Client: How does a nanobody grip a mostly helical surface where greasy leucines and methionines lie beside acids, amides and a short loop? My target is an ArpU family phage transcriptional regulator from Pediococcus.

Target sequence: MAKYDEVARVLKQVPRLKRIAGKRLTDLRSPSPDGMPHGNGVEVDERIIGRLDAQKELENIMFCLSFLRDDYQQILLKKYMTADKQTDIAIAMDLGISDGTLYRWQSKALQEFKEAYYGY

Starting nanobody: EVQLVESGGGVVQPGGSLRLSCAASGFTFPINFVYWYRQAAGIERELIASIILDIFISYVDSVKGRFTISRDNSENTMYLQMNSLRAEDTGLYYCATFTRRGGRKVQVWGQGTLVTVSS

Backbone model:
């Protein structure tokens, strides 16, 4: 198992968390005559709770990222935290660094995020 | 040394629009954490908008749908587009980010730009 698979999985959740947290409350409680399922007030409440939970996790991830060097933050953003997948070559070009530097900095960035997120 | 300078404030009638700018200098890379605050007379400084890593855009309820935060990484400049301005939007507007000093992360502020919405 790759050394950073678990922490990379946390970062990879960000696009999904962003979609959940970006839903408006009005979209969840639509006032249309019957566009919102009436018979599932529990489901509506769960969607609102799920939105708040997603926002809290995004805030926690962003807080943990804030302790890293800004270039490490950009590496993790481009590698794991966007839906638009880039090749390592494209990422290195965008950042103005070599492929070897990208590999080394990516590893350090993952280690520092892991320590911030898990405490070890 | 990292510096932030706000501009674009002014006097505007209710319903008008302004675009605030925040120019950042002393950075070797784009700013990842961008915040806008405002301070009305007699009120503590209030966070009103944020954009973090182009992923997380957040607004206080009183400005949602009227204000839009954005940035141009090529110019290292952040913006706040303010539409449908109201008298209660009057105040001193600040941009903010984080920097490191002595191993600690500290918040960096601009000097502010004044927005006056008068009828």
């Amino acid at each position: 198992m790759a050394k950073y698979d678990e922490v990379a999985r946390v970062l990879k959740q960000v696009p999904r968390l962003k979609r959940i947290a970006g839903k408006r409350l009005t979209d969840l409680r639509s006032p249309s005559p019957d566009g919102m399922p009436h018979g599932n007030g529990v489901e509506v409440d769960e969607r609102i709770i799920g939105r708040l939970d997603a926002q809290k996790e995004l805030e926690n991830i962003m807080f943990c990222l804030s302790f890293l060097r800004d270039d490490y933050q950009q590496i993790l953003l481009k590698k794991y935290m966007t839906a638009d997948k880039q090749t390592d070559i494209a990422i290195a070009m965008d950042l103005g660094i070599s492929d070897g530097t990208l590999y080394r900095w990516q590893s350090k960035a993952l280690q520092e995020f892991k320590e911030a997120y898990y405490g070890y | 040394e990292v510096q932030l300078v706000e501009s674009g404030g002014g006097v505007v009638q209710p319903g008008g629009s302004l675009r605030l700018s925040c120019a950042a200098s002393g950075f070797t890379f784009p700013i990842n954490f961008v915040y806008w605050y405002r301070q009305a007379a007699g009120i503590e400084r209030e966070l009103i908008a944020s954009i973090i890593l182009d992923i997380f855009i957040s607004y206080v309820d009183s400005v949602k749908g009227r204000f839009t935060i954005s940035r141009d990484n090529s110019e290292n400049t952040m913006y706040l587009q303010m539409n449908s301005l109201r008298a209660e939007d009057t105040g001193l507007y600040y941009c903010a980010t984080f920097t490191r000093r002595g191993g600690r992360k500290v918040q960096v502020w601009g000097q502010g730009t004044l927005v006056t919405v008068s009828s």

Consultant: It has to cover the hydrophobic groups while finding partners for any polar ones it buries. Every structure and binding verdict here comes from prediction, not measurement. Numbering runs sequentially along each chain, without an antibody scheme.

Client: Take F to T at positions 33 and 56. The nanobody's F33, in CDR1, rests on target S66, and its F56, in CDR2, on target L58 and M62. Does this mutant gain or lose affinity?

Consultant: It is predicted to lose affinity, so the start remains the working design. No reliable binding geometry emerges. Threonine probably covers too little surface, though the two substitutions can't be judged separately.

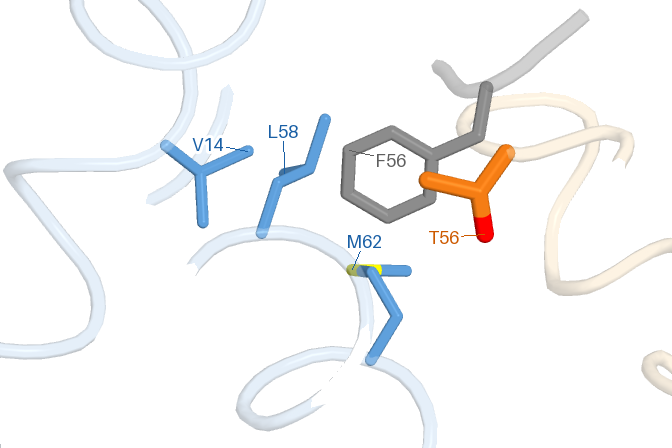
F to T at position 56, with the old side chain gray, the new one orange, and target V14, L58 and M62 blue. Dashes in these pictures mark polar contacts in a single prediction; the text goes by what most predictions agree on, which may be fewer bonds.

Client: L53 in CDR2 touches target L77. How does L to V at position 53 compare?

Consultant: It is modelled to bind more weakly, so leucine stays. The mutant has no dependable placement, but valine is shorter and may fail to reach the target's leucine.

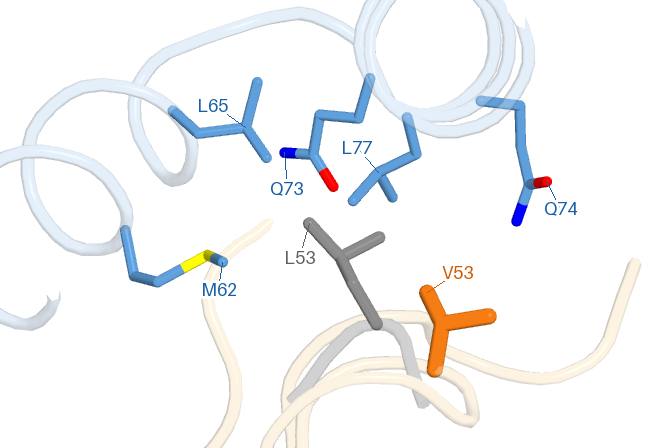
L to V at position 53, with target M62, L65, Q73, Q74 and L77.

Client: K105 in CDR3 lies against target S66 and hydrogen-bonds to it. Does K to E at position 105 make a weaker binder?

Consultant: Yes, weaker in the prediction, and lysine stays. The complex is uncertain. Glutamate reverses the charge, shortens the reach and cannot donate a hydrogen bond, any of which could matter.

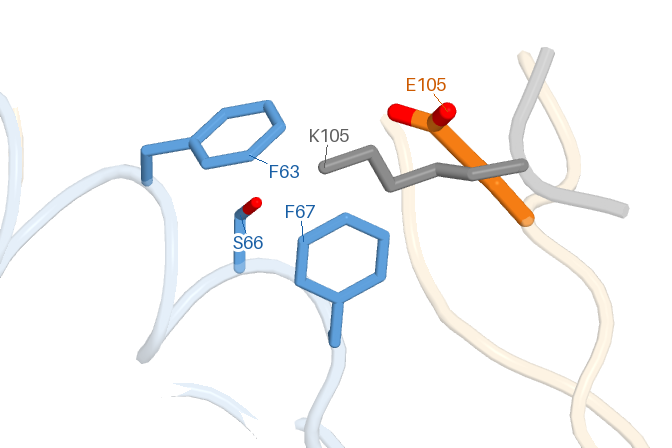
K to E at position 105, with target F63, S66 and F67.

Client: Might F to Y at position 33, the ring on target S66, be expected to bind more poorly?

Consultant: No, it should bind better, and it becomes the working design. The tyrosine meets target Q73 and hydrogen-bonds to it, a plausible benefit of adding a hydroxyl near an amide. The nanobody shifts, bringing its F56 onto target K18, while its N32 loses a bond to target Q73.

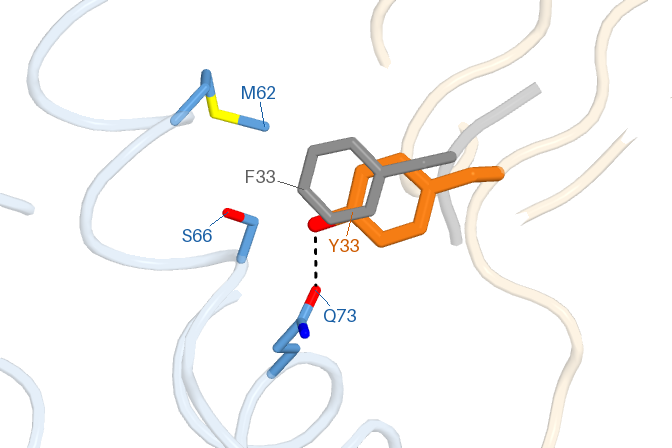
F to Y at position 33, with target M62, S66 and Q73.

Client: Now combine F to I at position 29, N to H at 32 and I to Y at 52. In CDR1, F29 touches target D71, and N32 bonds to target Q74 and the D70 backbone. In CDR2, I52 grazes target M62. Does binding change at all?

Consultant: Yes, it is predicted to weaken, so none is kept. The new tyrosine makes broad contact with target M62, L65, Q73 and L77, and the histidine bonds to D70, but position 29 loses steady contact and the nanobody sits differently. Accommodating the larger side chains may cost more than their contacts return.

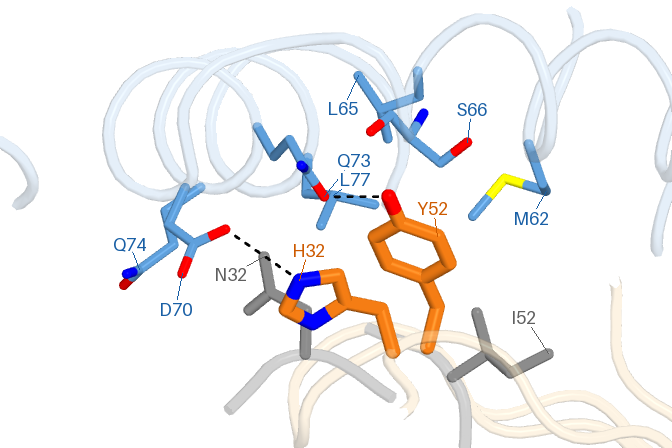
I to Y at position 52 and N to H at 32, with target M62, L65, D70, Q73 and L77.

Client: F56 covers target K18, L58 and M62, while R100 in CDR3 touches target F67 and L68 and bonds to the F67 backbone. Is affinity gained or lost with F to Y at position 56 and R to N at 100?

Consultant: Gained, by prediction, and both carry forward. With a shift in pose, the tyrosine bonds to target E59 while still touching L58. The asparagine bonds to the target backbone at F67 and L68, and its own backbone engages D70. A compact polar residue may suit that loop, but either substitution could supply the gain.

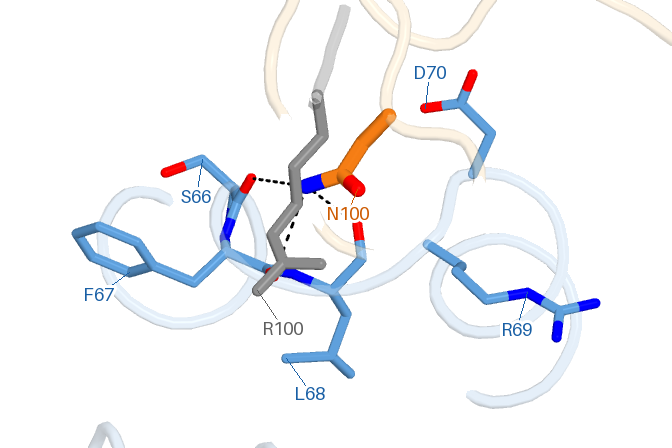
R to N at position 100, with target S66 through D70.

Client: Y33 touches target S66 and bonds to Q73, and F98 in CDR3 only brushes target D70. How does a mutant with Y to F at position 33 and F to N at 98 bind?

Consultant: More tightly in the model, making it the working design. The ring keeps both neighbours without its hydroxyl, and the nanobody's N32 regains its bond to target Q73. Position 98 still hardly meets the target, so contacts don't reveal its contribution. The hydroxyl seems dispensable in this setting.

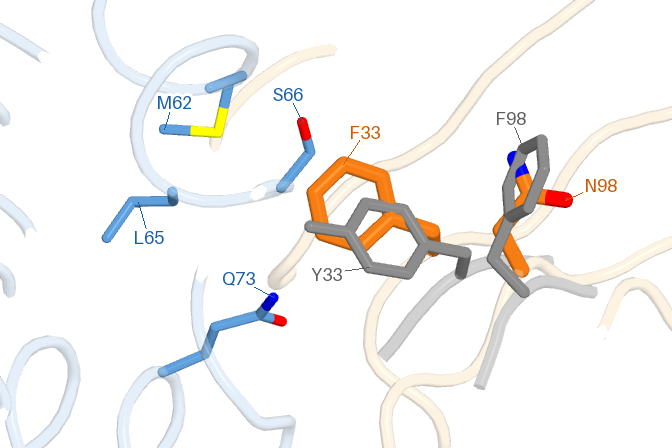
Y to F at position 33 and F to N at 98, with target M62, L65, S66 and Q73.

Client: N100 lies along target L68 and R69, bonding to L68 and D70. Does N to H at position 100 weaken binding?

Consultant: Yes, computed binding is weaker, and the working design stands. Histidine keeps much the same loop contacts and adds a side-chain bond to target D70, so the contacts don't explain the loss.

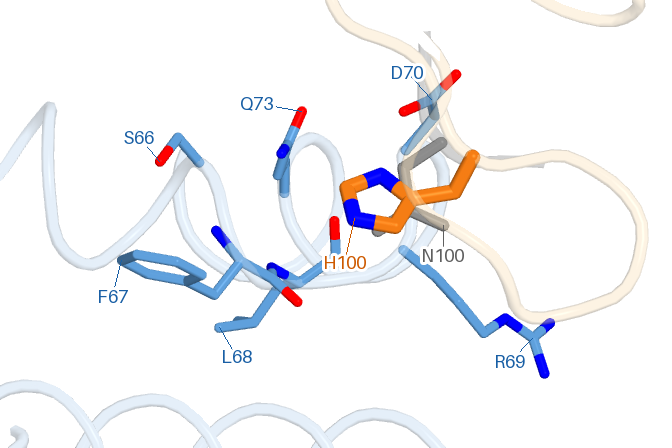
N to H at position 100, with target S66 through D70 and Q73.

Client: Suppose N to H at position 100 comes with F to S at 29 and S to T at 58. F29 rests on target D70, D71, Q74 and L95, and S58 in CDR2 skims target Q55. Should I expect poorer binding?

Consultant: No, better binding is expected, and all three are kept. The new serine bonds to target D70, and the nanobody's P30 settles against target D70 and Q74. Histidine bonds to the target backbone at S66, F67 and L68, as well as to D70, while the threonine has no lasting contact. Since histidine alone is unfavourable, context matters. Perhaps a smaller residue at 29 lets both loops sit better.

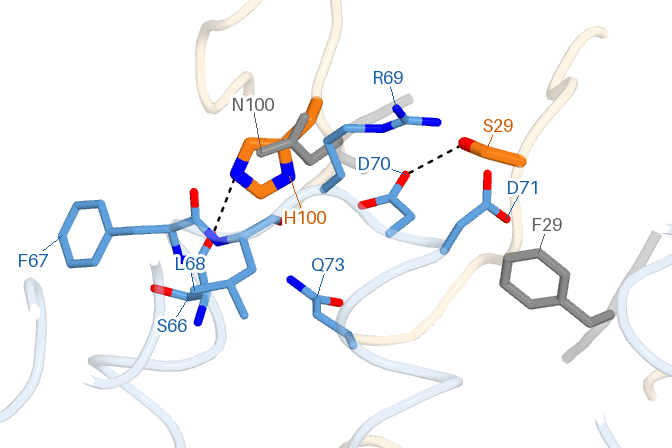
N to H at position 100 and F to S at 29, with target S66 through D71 and Q73.

Client: S29 now bonds to target D70, and Y56 lies across target L58, E59 and M62. Do S to N at position 29 and Y to N at 56 do anything to binding?

Consultant: Yes, they weaken it greatly in the prediction, and both are dropped. Position 29 touches target D70 without the hydrogen bond, and position 56 retains only target M62. The lost bond and the lost aromatic cover may both contribute.

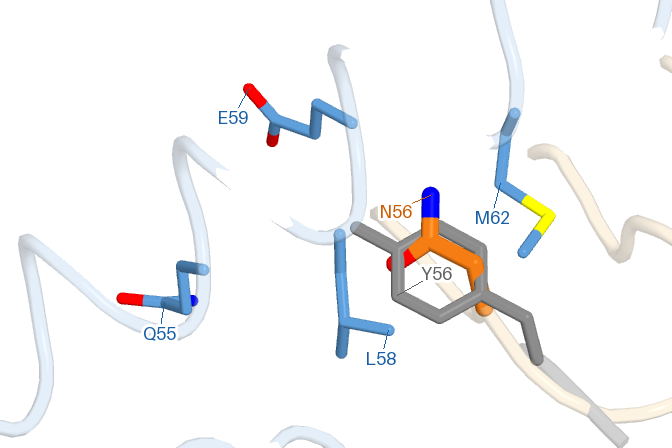
Y to N at position 56, with target Q55, L58, E59 and M62.

Client: F33 sits among target M62, L65, S66 and Q73. I55 in CDR2 contacts target M62, L77 and M81, with its backbone bonded to K18. Do F to P at position 33 and I to V at 55 raise or lower affinity?

Consultant: Predicted affinity falls sharply, so neither stays. No trustworthy complex appears. Proline removes the ring and constrains the backbone, while valine trims a hydrophobic contact, and either could be responsible.

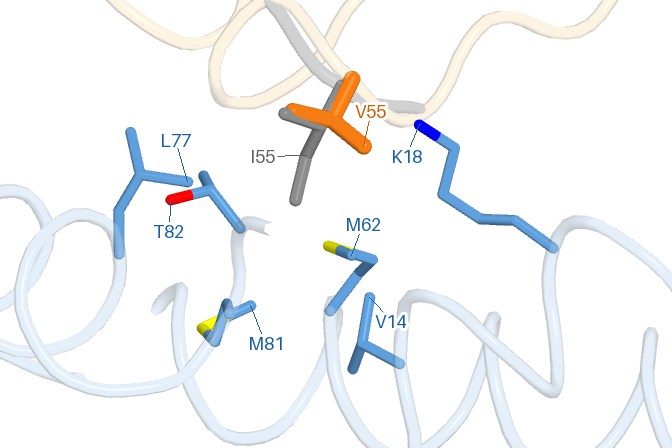
I to V at position 55, overlaid on the working design's pose, with target V14, K18, M62, L77 and M81.

Client: Describe binding with L to S at position 53, I to L at 55 and T to L at 99. L53 touches target Q73 and L77, I55 has those same hydrophobic neighbours, and T99 in CDR3 bonds to target D70.

Consultant: It is modelled as far weaker, and the working design is unchanged. With the geometry unresolved, I can only infer a mismatch: serine puts a small polar group by a target leucine, and leucine at 99 cannot replace a hydroxyl beside an acid. Altered branching at 55 may also count.

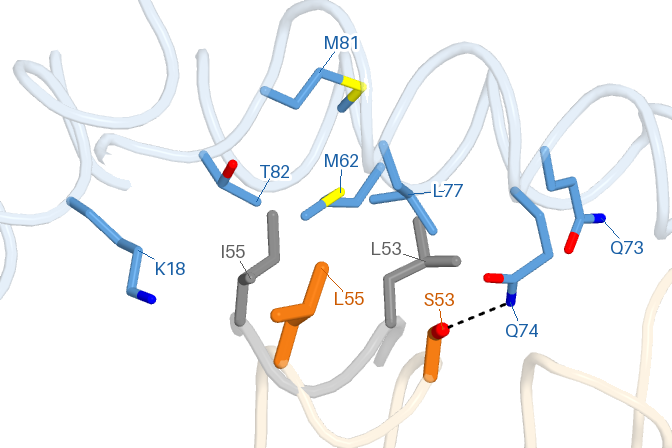
I to L at position 55 and L to S at 53, with target K18, M62, Q73, L77 and M81.

Client: Do L to K at position 53 and Y to Q at 56 make a weaker binder? They replace the leucine on target Q73 and L77 and the ring on target L58, E59 and M62.

Consultant: Yes, much weaker by prediction, and neither is adopted. The mutant finds no convincing placement. Flexible charged or polar side chains are probably poor covers for this largely hydrophobic patch.

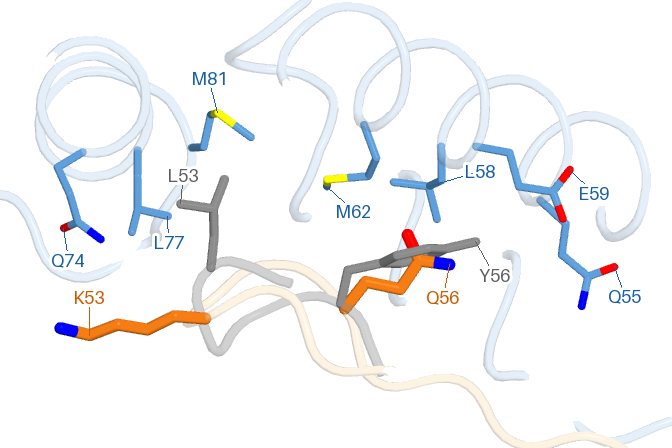
L to K at position 53 and Y to Q at 56, overlaid on the working design's pose, with target L58, E59, M62 and L77.

Client: Might L to M at position 53 with T to Y at 99 bind more poorly? Again, the leucine meets target Q73 and L77, and the threonine bonds to target D70.

Consultant: Yes, poorer binding is expected, so both are set aside. Methionine keeps the leucine's partners, but tyrosine loses the bond and scarcely reaches target D70. That points toward position 99 without isolating it.

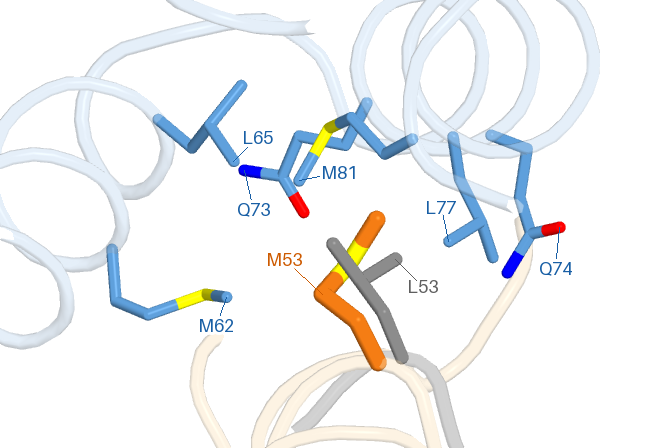
L to M at position 53, with target M62, L65, Q73, Q74, L77 and M81.

Client: N32 bonds to the target's D70 backbone and to Q73 and Q74. Does N to Q at position 32 matter at all?

Consultant: Yes, it greatly weakens predicted binding, and asparagine stays. No clear bound arrangement emerges. Glutamine offers the same amide one carbon farther out, which suggests that this polar site demands an exact reach.

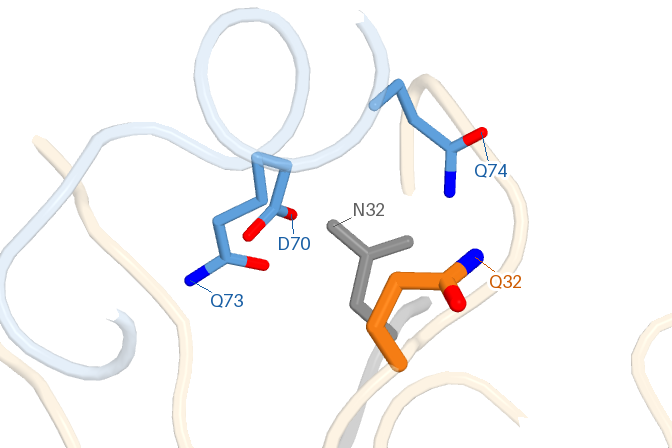
N to Q at position 32, with target D70, Q73 and Q74.

Client: Is affinity gained or lost with N to H at position 32 and K to S at 105, replacing that amide and the lysine bonded to target S66?

Consultant: A large loss is predicted, and neither is kept. The pose is again uncertain. Histidine may not reproduce the asparagine's bonds, and serine may be too short to reach target S66.

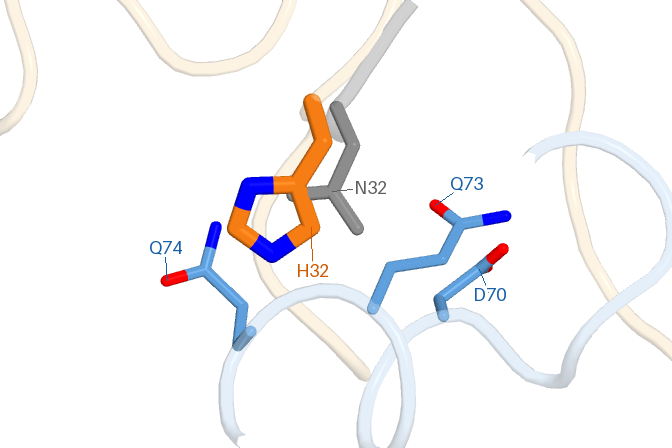
N to H at position 32, overlaid on the working design's pose, with target D70, Q73 and Q74.

Client: Which design ranks highest overall?

Consultant: The working design, which differs from the start by F to S at position 29, F to Y at 56, S to T at 58, F to N at 98 and R to H at 100. It is predicted to bind far better than the start, with a confidently modelled interface.

Its sequence: EVQLVESGGGVVQPGGSLRLSCAASGFTSPINFVYWYRQAAGIERELIASIILDIYITYVDSVKGRFTISRDNSENTMYLQMNSLRAEDTGLYYCATNTHRGGRKVQVWGQGTLVTVSS

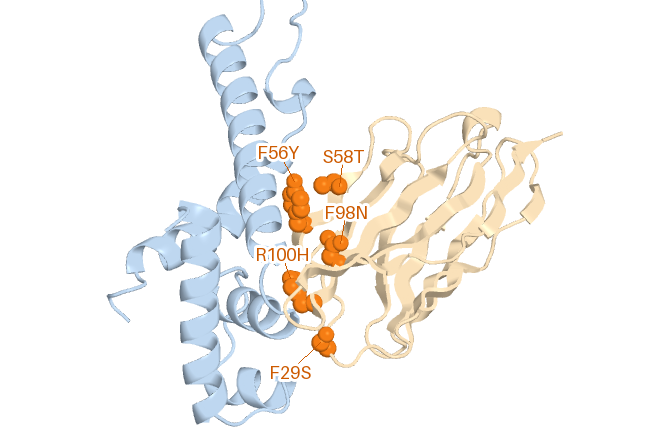
The whole final complex, with the target pale blue, the nanobody pale orange and side chains that differ from the start as orange spheres.

Client: So what does this target want from a binder?

Consultant: The predictions favour hydrophobic cover over target L58, M62, L77 and M81, supplied by the nanobody's I52, L53, I55 and an aromatic residue at 56. They also favour a ring at position 33, either phenylalanine or tyrosine depending on context.

Around target D70, Q73 and Q74, they favour compact hydrogen-bonding residues, most clearly N32, with S29 and T99 supported only by combined substitutions. The target backbone around F67 and L68 suits asparagine at position 100, or histidine when accompanied by S29 and T58. Lysine at 105 is the preferred partner for target S66.

They argue against shrinking the hydrophobic side chains or making them polar, enlarging position 32, and placing an acid at 105. Even conservative substitutions can cost predicted affinity here, and extra contacts alone do not guarantee a gain.